Designing a nanobody against a DUF2175 protein

How can a binder cover exposed greasy side chains while satisfying the charged groups beside them? That is the problem posed by this site on a DUF2175 domain-containing protein from Thermoplasmata, where helices, strands and loops bring aromatic, acidic and basic residues together. Every structure and binding effect described here is computed, and none is measured.

Target sequence: MEYKCYICKKAFRSGEKFTFTKEGSVHLDCFVSDKRLKIEENKIEKLRTLSLILDYELTYLVELLNIKPEDDESKEITRQKIKELEKASGETTKMIYEL

Starting nanobody (VHH): QVQLVESGGGLVQPGGSLRLSCVDSRSILGTNVANWYRQAPGKERELVAALTISDRAFYADSVKGRFTISRDNAKNTVYLQMRDLKPEDTAVYYCNLFSRATLRFSPWGQGTQVTVSS

Modelled complex:
């Protein structure tokens, strides 16, 4: 009944950040740790930077989902921003995946 | 209260196509991850396709290239377009929604039966 991380095989819990790759859903920390073990030394700074960006994007996404706007115009504004941010997090995820 | 209603199943020959629909009466589709699951007799329910809030689609290996998940937020509907159907696709298909904010899934509906047989 629940999404599971494809690296650690555990369900996602409150406060845990996760993203999606073509391999499925994955904890942010598991995804970054696994990639760190596989990449060349000259890509470590790029991984660190992208990981921080993704962390902020995923954190902000949950904050936007919790706004709970009360009128239709505000609901639509919020929905568009959520969509844009989730898309941005997907792009950052892909950049990490392809390192 | 979220109520999801699946439809569009039926009997089809191998190689055929079906389009499943899932209607969300509460209009929360646009801020949730949308999913299709299936359950064959005697087997566990399995995730078939997922569609993120920004419409990035993900598929089980067994259906990649044959199934397409999509949604129409204006109609509060999630679709599963199934092509090149095989006997192993025979199952009851269920949709649900997953909230990234609460980590909860919507209640299961009754599902829609897909039967692939000559």
């Amino acid at each position: 009944m629940e999404y599971k991380c494809y690296i650690c095989k555990k369900a996602f819990r409150s406060g845990e950040k996760f993203t999606f790759t073509k391999e499925g859903s994955v904890h942010l920390d598991c995804f970054v740790s696994d990639k760190r073990l596989k990449i060349e030394e000259n890509k470590i700074e790029k991984l660190r930077t992208l990981s921080l960006i993704l962390d902020y994007e995923l954190t902000y996404l949950v904050e936007l989902l919790n706004i709970k706007p009360e009128d239709d115009e505000s609901k639509e504004i919020t929905r568009q921003k959520i969509k844009e941010l989730e898309k941005a997090s997907g792009e950052t995820t892909k950049m990490i995946y392809e390192l | 209260q979220v109520q999801l209603v699946e439809s569009g199943g039926g009997l089809v020959q191998p190689g055929g196509s079906l389009r499943l629909s899932c209607v969300d009466s509460r209009s929360i589709l646009g801020t949730n991850v949308a999913n299709w699951y299936r359950q064959a007799p005697g087997k566990e329910r399995e995730l078939v396709a997922a569609l993120t809030i920004s419409d990035r689609a993900f598929y089980a290996d067994s259906v990649k290239g044959r199934f397409t998940i999509s949604r129409d937020n204006a109609k509060n509907t999630v679709y599963l377009q199934m092509r090149d159907l095989k006997p192993e696709d025979t199952a009851v298909y269920y949709c649900n929604l997953f909230s990234r904010a609460t980590l909860r899934f919507s209640p299961w509906g009754q599902g829609t039966q897909v039967t692939v047989s000559s």

Numbering runs sequentially along each chain, without an antibody numbering scheme. Each candidate makes replacements in the incumbent, the best nanobody so far, and is compared with it.

1. Q: What does T52S, in CDR2, do? A: It underperforms badly in silico. Thr52 lies against the target's Phe20 and Glu86 and hydrogen-bonds to the latter, whereas the serine candidate cannot be placed reliably. Serine keeps the hydroxyl, so the missing methyl group may be what matters.

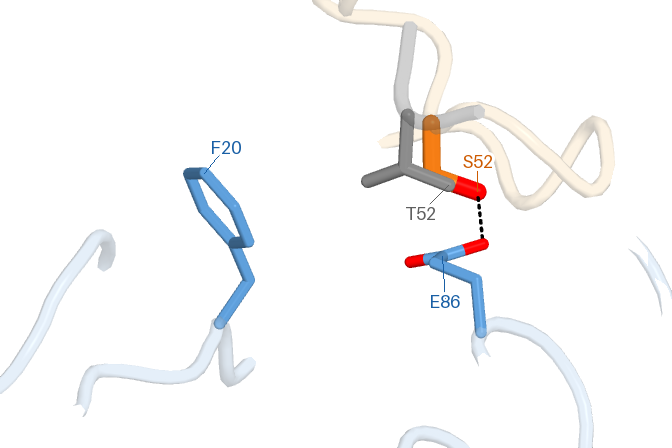
T52S near the target's Phe20 and Glu86, with the old side chain gray, the new one orange and target residues blue. In every panel, a dashed line is a polar contact in that particular model; a bond that most other predictions lack is treated as absent in the text.

2. Q: How does S54R, also in CDR2, fare? A: The calculation strongly disfavors it. Ser54 hydrogen-bonds to the target's Glu86 through both backbone and side chain, and touches Lys87. No trustworthy complex emerges with arginine, which is probably too long to preserve that close fit.

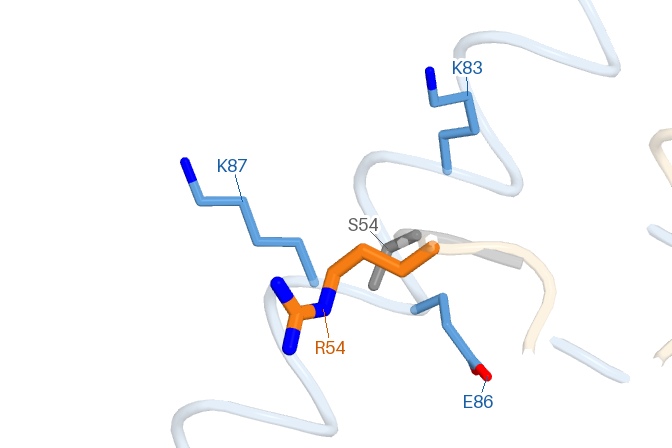
S54R with the target's Lys83, Glu86 and Lys87.

3. Q: What follows from I53Y, between those positions? A: It is predicted to diminish binding. Ile53 rests against the target's helical Ile82 and Glu86, and tyrosine keeps both while reaching Leu65. The contacts leave the loss unexplained, though a rigid ring may fit less comfortably.

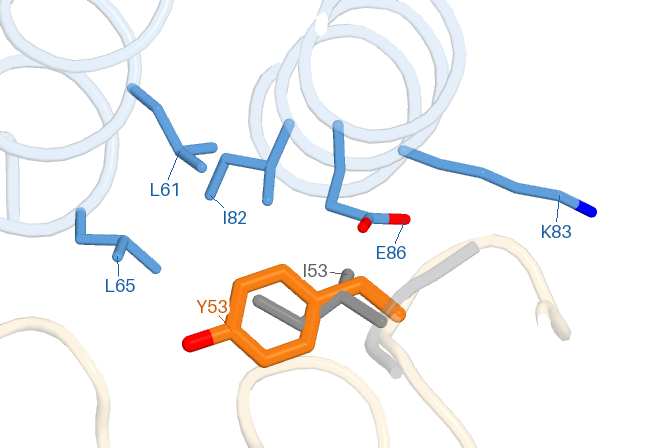
I53Y among the target's Leu61, Leu65, Ile82, Lys83 and Glu86.

4. Q: And T52I? A: The calculation finds little difference, so the incumbent stays. Isoleucine still meets the target's Phe20 and Glu86, without the hydrogen bond. Elsewhere, binder Asp55 pairs with target Lys83 and binder Arg100 reaches Leu65, while binder Arg56 loses its Glu86 salt bridge and Gly90 contact. Taken with serine, this suggests that branched bulk matters more here than a hydroxyl.

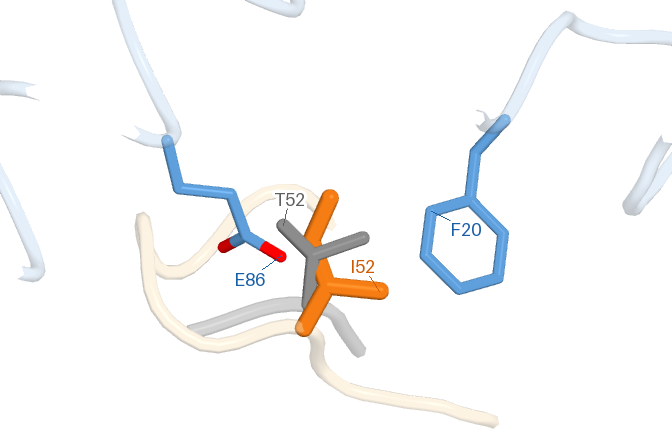
T52I beside the target's Phe20 and Glu86.

5. Q: What happens with F58M, at the end of CDR2? A: Predicted binding is about unchanged, and the replacement is not kept. Phe58 spans the target's Phe20, Thr21 and Lys22, while methionine touches only Phe20. An aromatic ring seems dispensable.

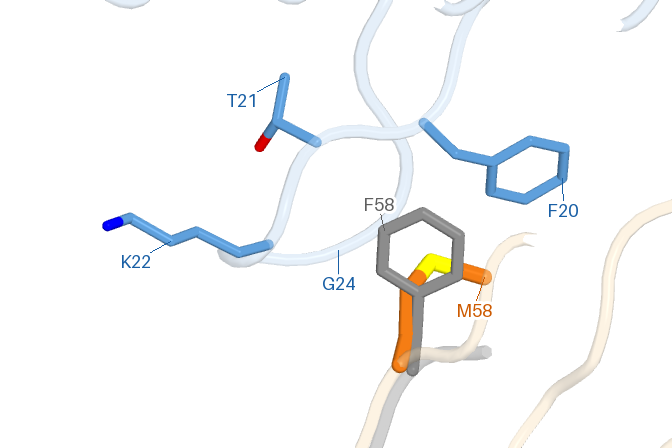
F58M with the target's Phe20, Thr21, Lys22 and Gly24.

6. Q: How does R100I, in CDR3, compare? A: It runs level with the incumbent in silico and is set aside. Arg100 hydrogen-bonds to the backbone of the target's Phe18 and lies along Phe18 and Leu61. Isoleucine gives up the bond and trades Leu61 for Leu65, a hydrophobic contact that may compensate.

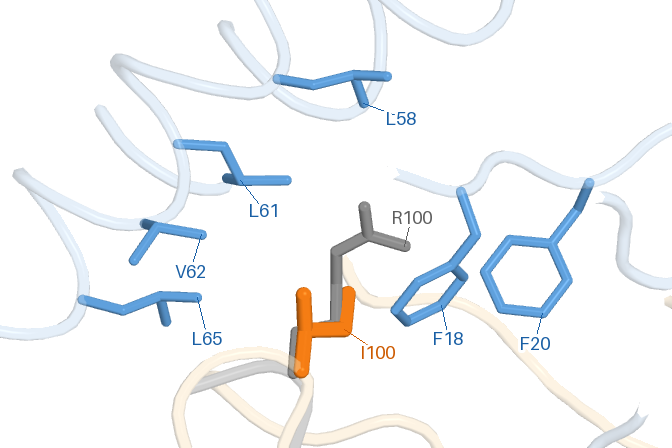
R100I near the target's Phe18, Phe20, Leu58, Leu61 and Leu65.

7. Q: What comes of S54Y and F58V together in CDR2? A: The pair is predicted to diminish binding sharply. Ser54 bonds to the target's Glu86 and Phe58 covers Phe20 through Lys22, but the candidate yields no dependable structure. This result alone cannot divide the blame.

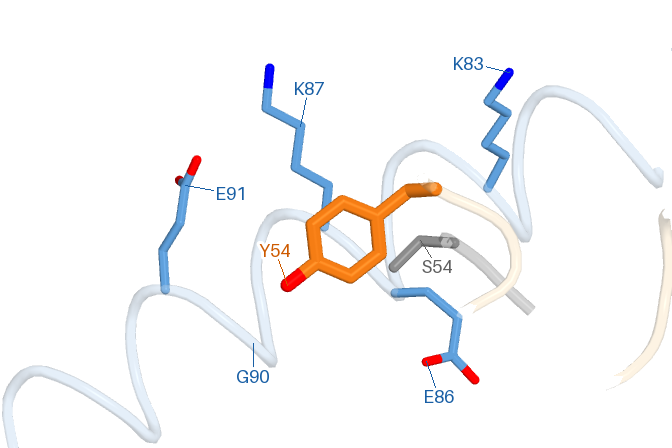
S54Y with the target's Lys83, Glu86, Lys87, Gly90 and Glu91.

8. Q: What about R100L? A: It underperforms in silico. Leucine retains contact with the target's Phe18 but loses arginine's backbone hydrogen bond and Leu61 contact. Unlike isoleucine, it does not pick up Leu65, so shape appears to count as well as hydrophobicity.

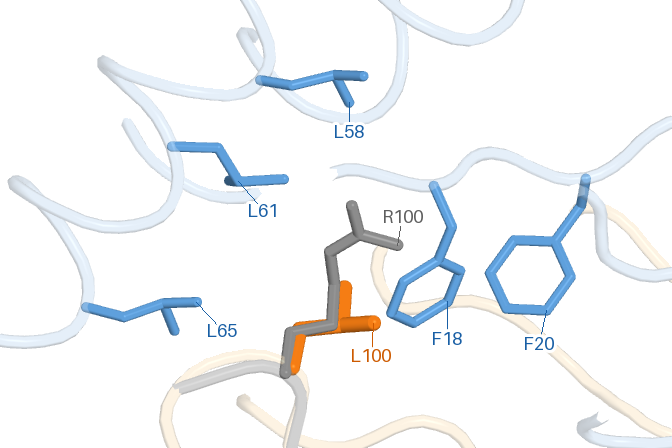
R100L near the target's Phe18, Phe20, Leu58, Leu61 and Leu65.

9. Q: Where does S54E land? A: It is heavily disfavored by the calculation. No credible arrangement replaces serine's hydrogen-bonded fit to the target's Glu86. Like charges could repel, but since arginine also fares badly, size is the likelier shared cause.

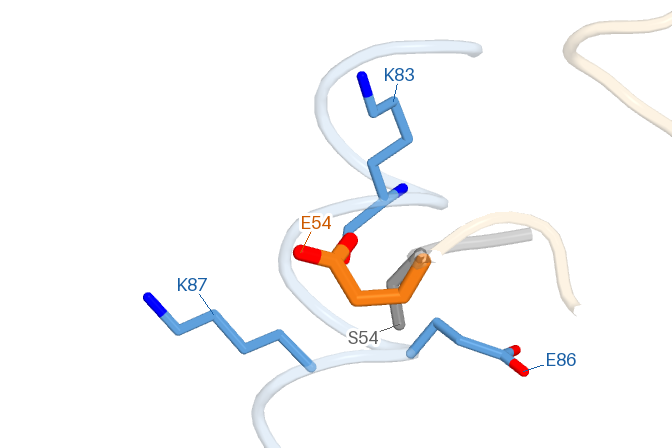
S54E with the target's Lys83, Glu86 and Lys87.

10. Q: What is the effect of L103K, in CDR3? A: It is predicted to boost binding, and this candidate becomes the incumbent. Leu103 touches the target's Phe12, Arg13 and Phe18. Lysine keeps Phe18 and hydrogen-bonds to the backbone of Glu16. It plausibly suits this loop edge by offering a carbon stem to the ring and an amine to the backbone.

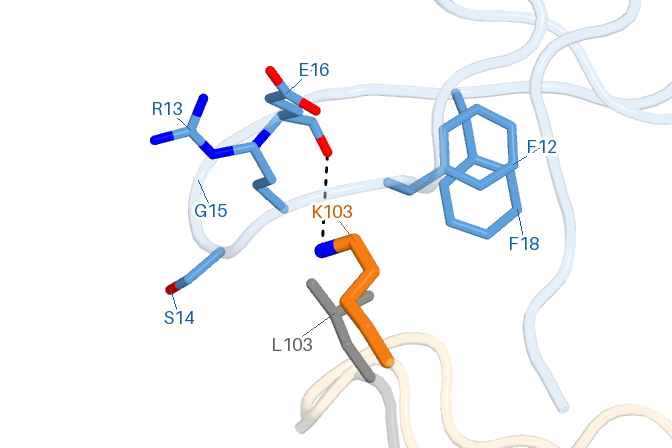
L103K beside the target's Phe12 through Glu16 and Phe18.

11. Q: With Lys103 in place, how does R56N in CDR2 do? A: The calculation disfavors it. Arg56 forms a salt bridge with the target's Glu86, while asparagine makes no lasting target contact. Glu86 gains a salt bridge from binder Arg100 and a backbone hydrogen bond from binder Ile53, yet the candidate still trails.

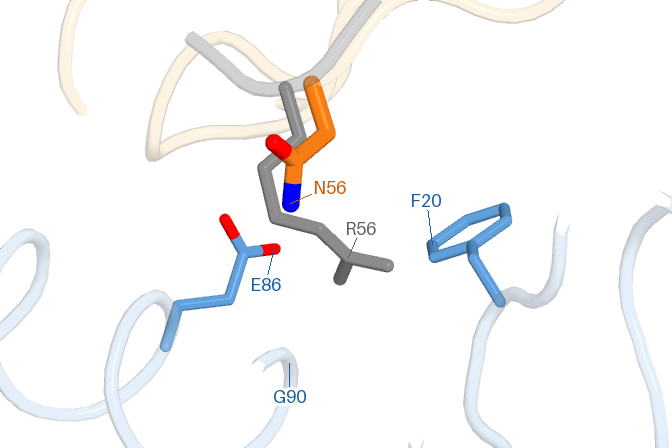
R56N with the target's Phe20, Glu86 and Gly90.

12. Q: What does S54Y do by itself? A: It underperforms by a wide margin in silico. Serine's bonds to the target's Glu86 give way to a complex too uncertain to interpret. Tyrosine could therefore account for the result in candidate 7, leaving Val58 unjudged. Positive, negative and aromatic replacements all point to a shortage of room.

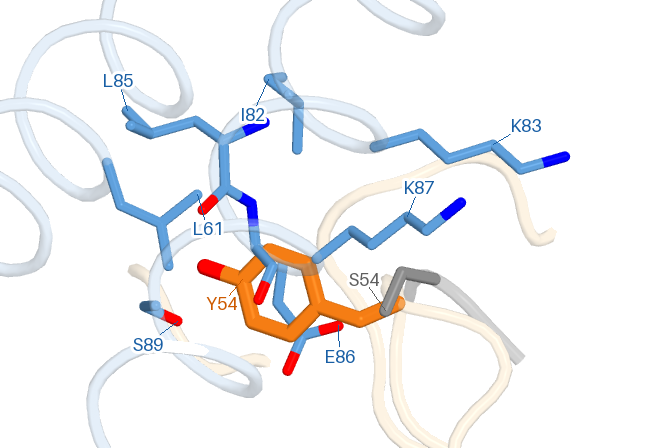
S54Y laid onto the earlier design's pose, near the target's Leu61, Ile82, Lys83, Glu86 and Lys87.

13. Q: How does K103R compare? A: Binding is predicted to diminish. Arginine preserves lysine's contact with the target's Phe18 and its bond to the Glu16 backbone, and adds a bond to the Arg13 backbone. The contacts do not explain the decline, a reminder that extra hydrogen bonds need not help.

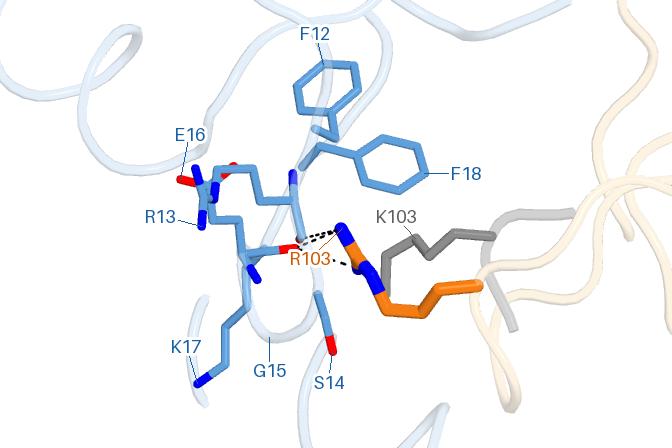
K103R beside the target's Phe12 through Phe18.

14. Q: What results from R56K in CDR2 with R100S in CDR3? A: The calculation strongly disfavors the combination. In the incumbent, Arg56 pairs with the target's Glu86, and Arg100 engages Phe18 and Leu61. The candidate has no reliable placement, and neither replacement is tested alone.

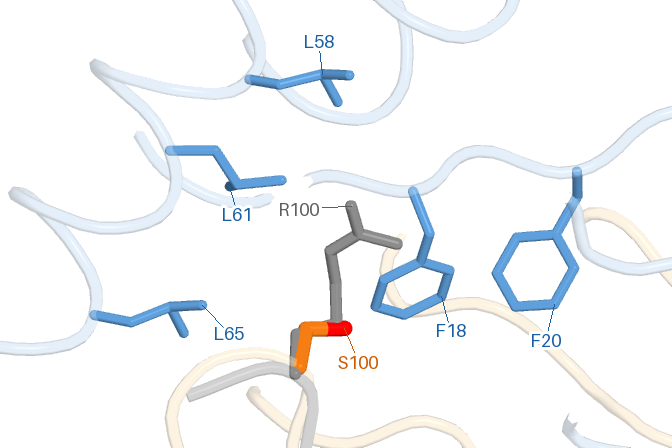
R100S near the target's Phe18, Phe20, Leu58, Leu61 and Leu65.

15. Q: And R56M in CDR2 with F105M in CDR3? A: This candidate outperforms the incumbent in silico and takes its place. Met56 gives up the salt bridge to the target's Glu86 and finds no stable partner. Met105 only grazes the target's Met1 and Glu2, where phenylalanine lay against both and Tyr3. Meanwhile, binder Ile53 gains contact with Lys83 and a backbone bond to Glu86, and binder Arg100 pairs with Glu86. Those Glu86 bonds also appear with R56N, so they cannot alone explain the gain, and neither methionine can be credited separately.

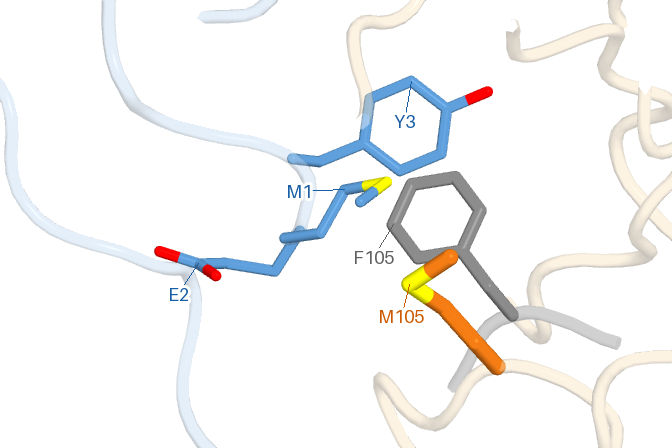
F105M beside the target's Met1, Glu2 and Tyr3.

16. Q: What does F58L do in this background? A: It is favored by the calculation and becomes the incumbent. Phe58 here touches only the target's Phe20, while leucine reaches Lys22 too, and binder Met56 now settles against Phe20 and Thr21. The compact side chain may let the two residues share this strand. The neutral result for F58M comes from a different background, with arginine at 56.

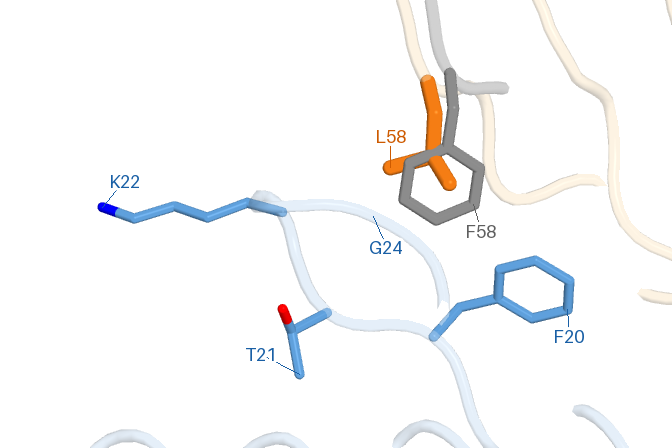
F58L with the target's Phe20, Thr21, Lys22 and Gly24.

The best design overall carries R56M, F58L, L103K and F105M. It far outperforms the starting nanobody in silico, and its interface is modelled with confidence.

Final nanobody: QVQLVESGGGLVQPGGSLRLSCVDSRSILGTNVANWYRQAPGKERELVAALTISDMALYADSVKGRFTISRDNAKNTVYLQMRDLKPEDTAVYYCNLFSRATKRMSPWGQGTQVTVSS

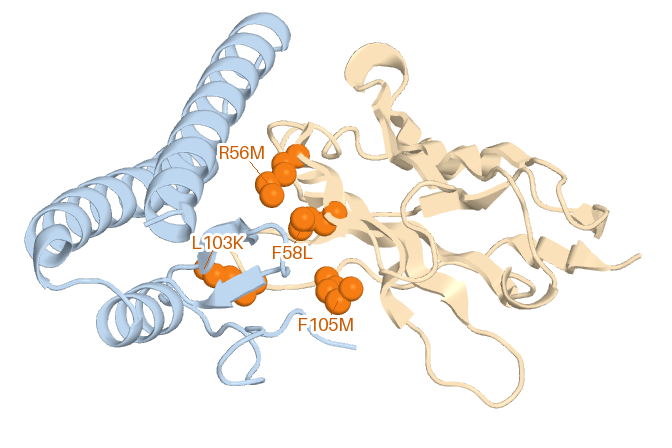
The final complex, with the target pale blue, the binder pale orange and side chains that differ from the start as orange spheres.

What does this target want? The predictions favor a closely fitted CDR2 around the target's Glu86: a branched residue at binder position 52, isoleucine at 53 against Ile82 and Lys83, and serine at 54. Binder Asp55 and Arg100 supply salt bridges to Lys83 and Glu86, respectively.

Along the target's strand, the predictions favor hydrophobic cover for Phe20, provided by binder Val33, Met56 and Leu58. The target's Phe18 is covered by binder Phe98, Arg100 and Lys103, with isoleucine tolerated at 100 and lysine preferred at 103, where it reaches the Glu16 backbone. The target's Tyr3 takes a hydrogen bond from binder Asn35 and contacts Phe98 and Met105, though the first two are never varied.

The calculations argue most strongly against large side chains at binder position 54 and serine at 52, along with the R56K and R100S pair. They also disfavor tyrosine at 53, asparagine at 56, leucine at 100 and arginine in place of Lys103.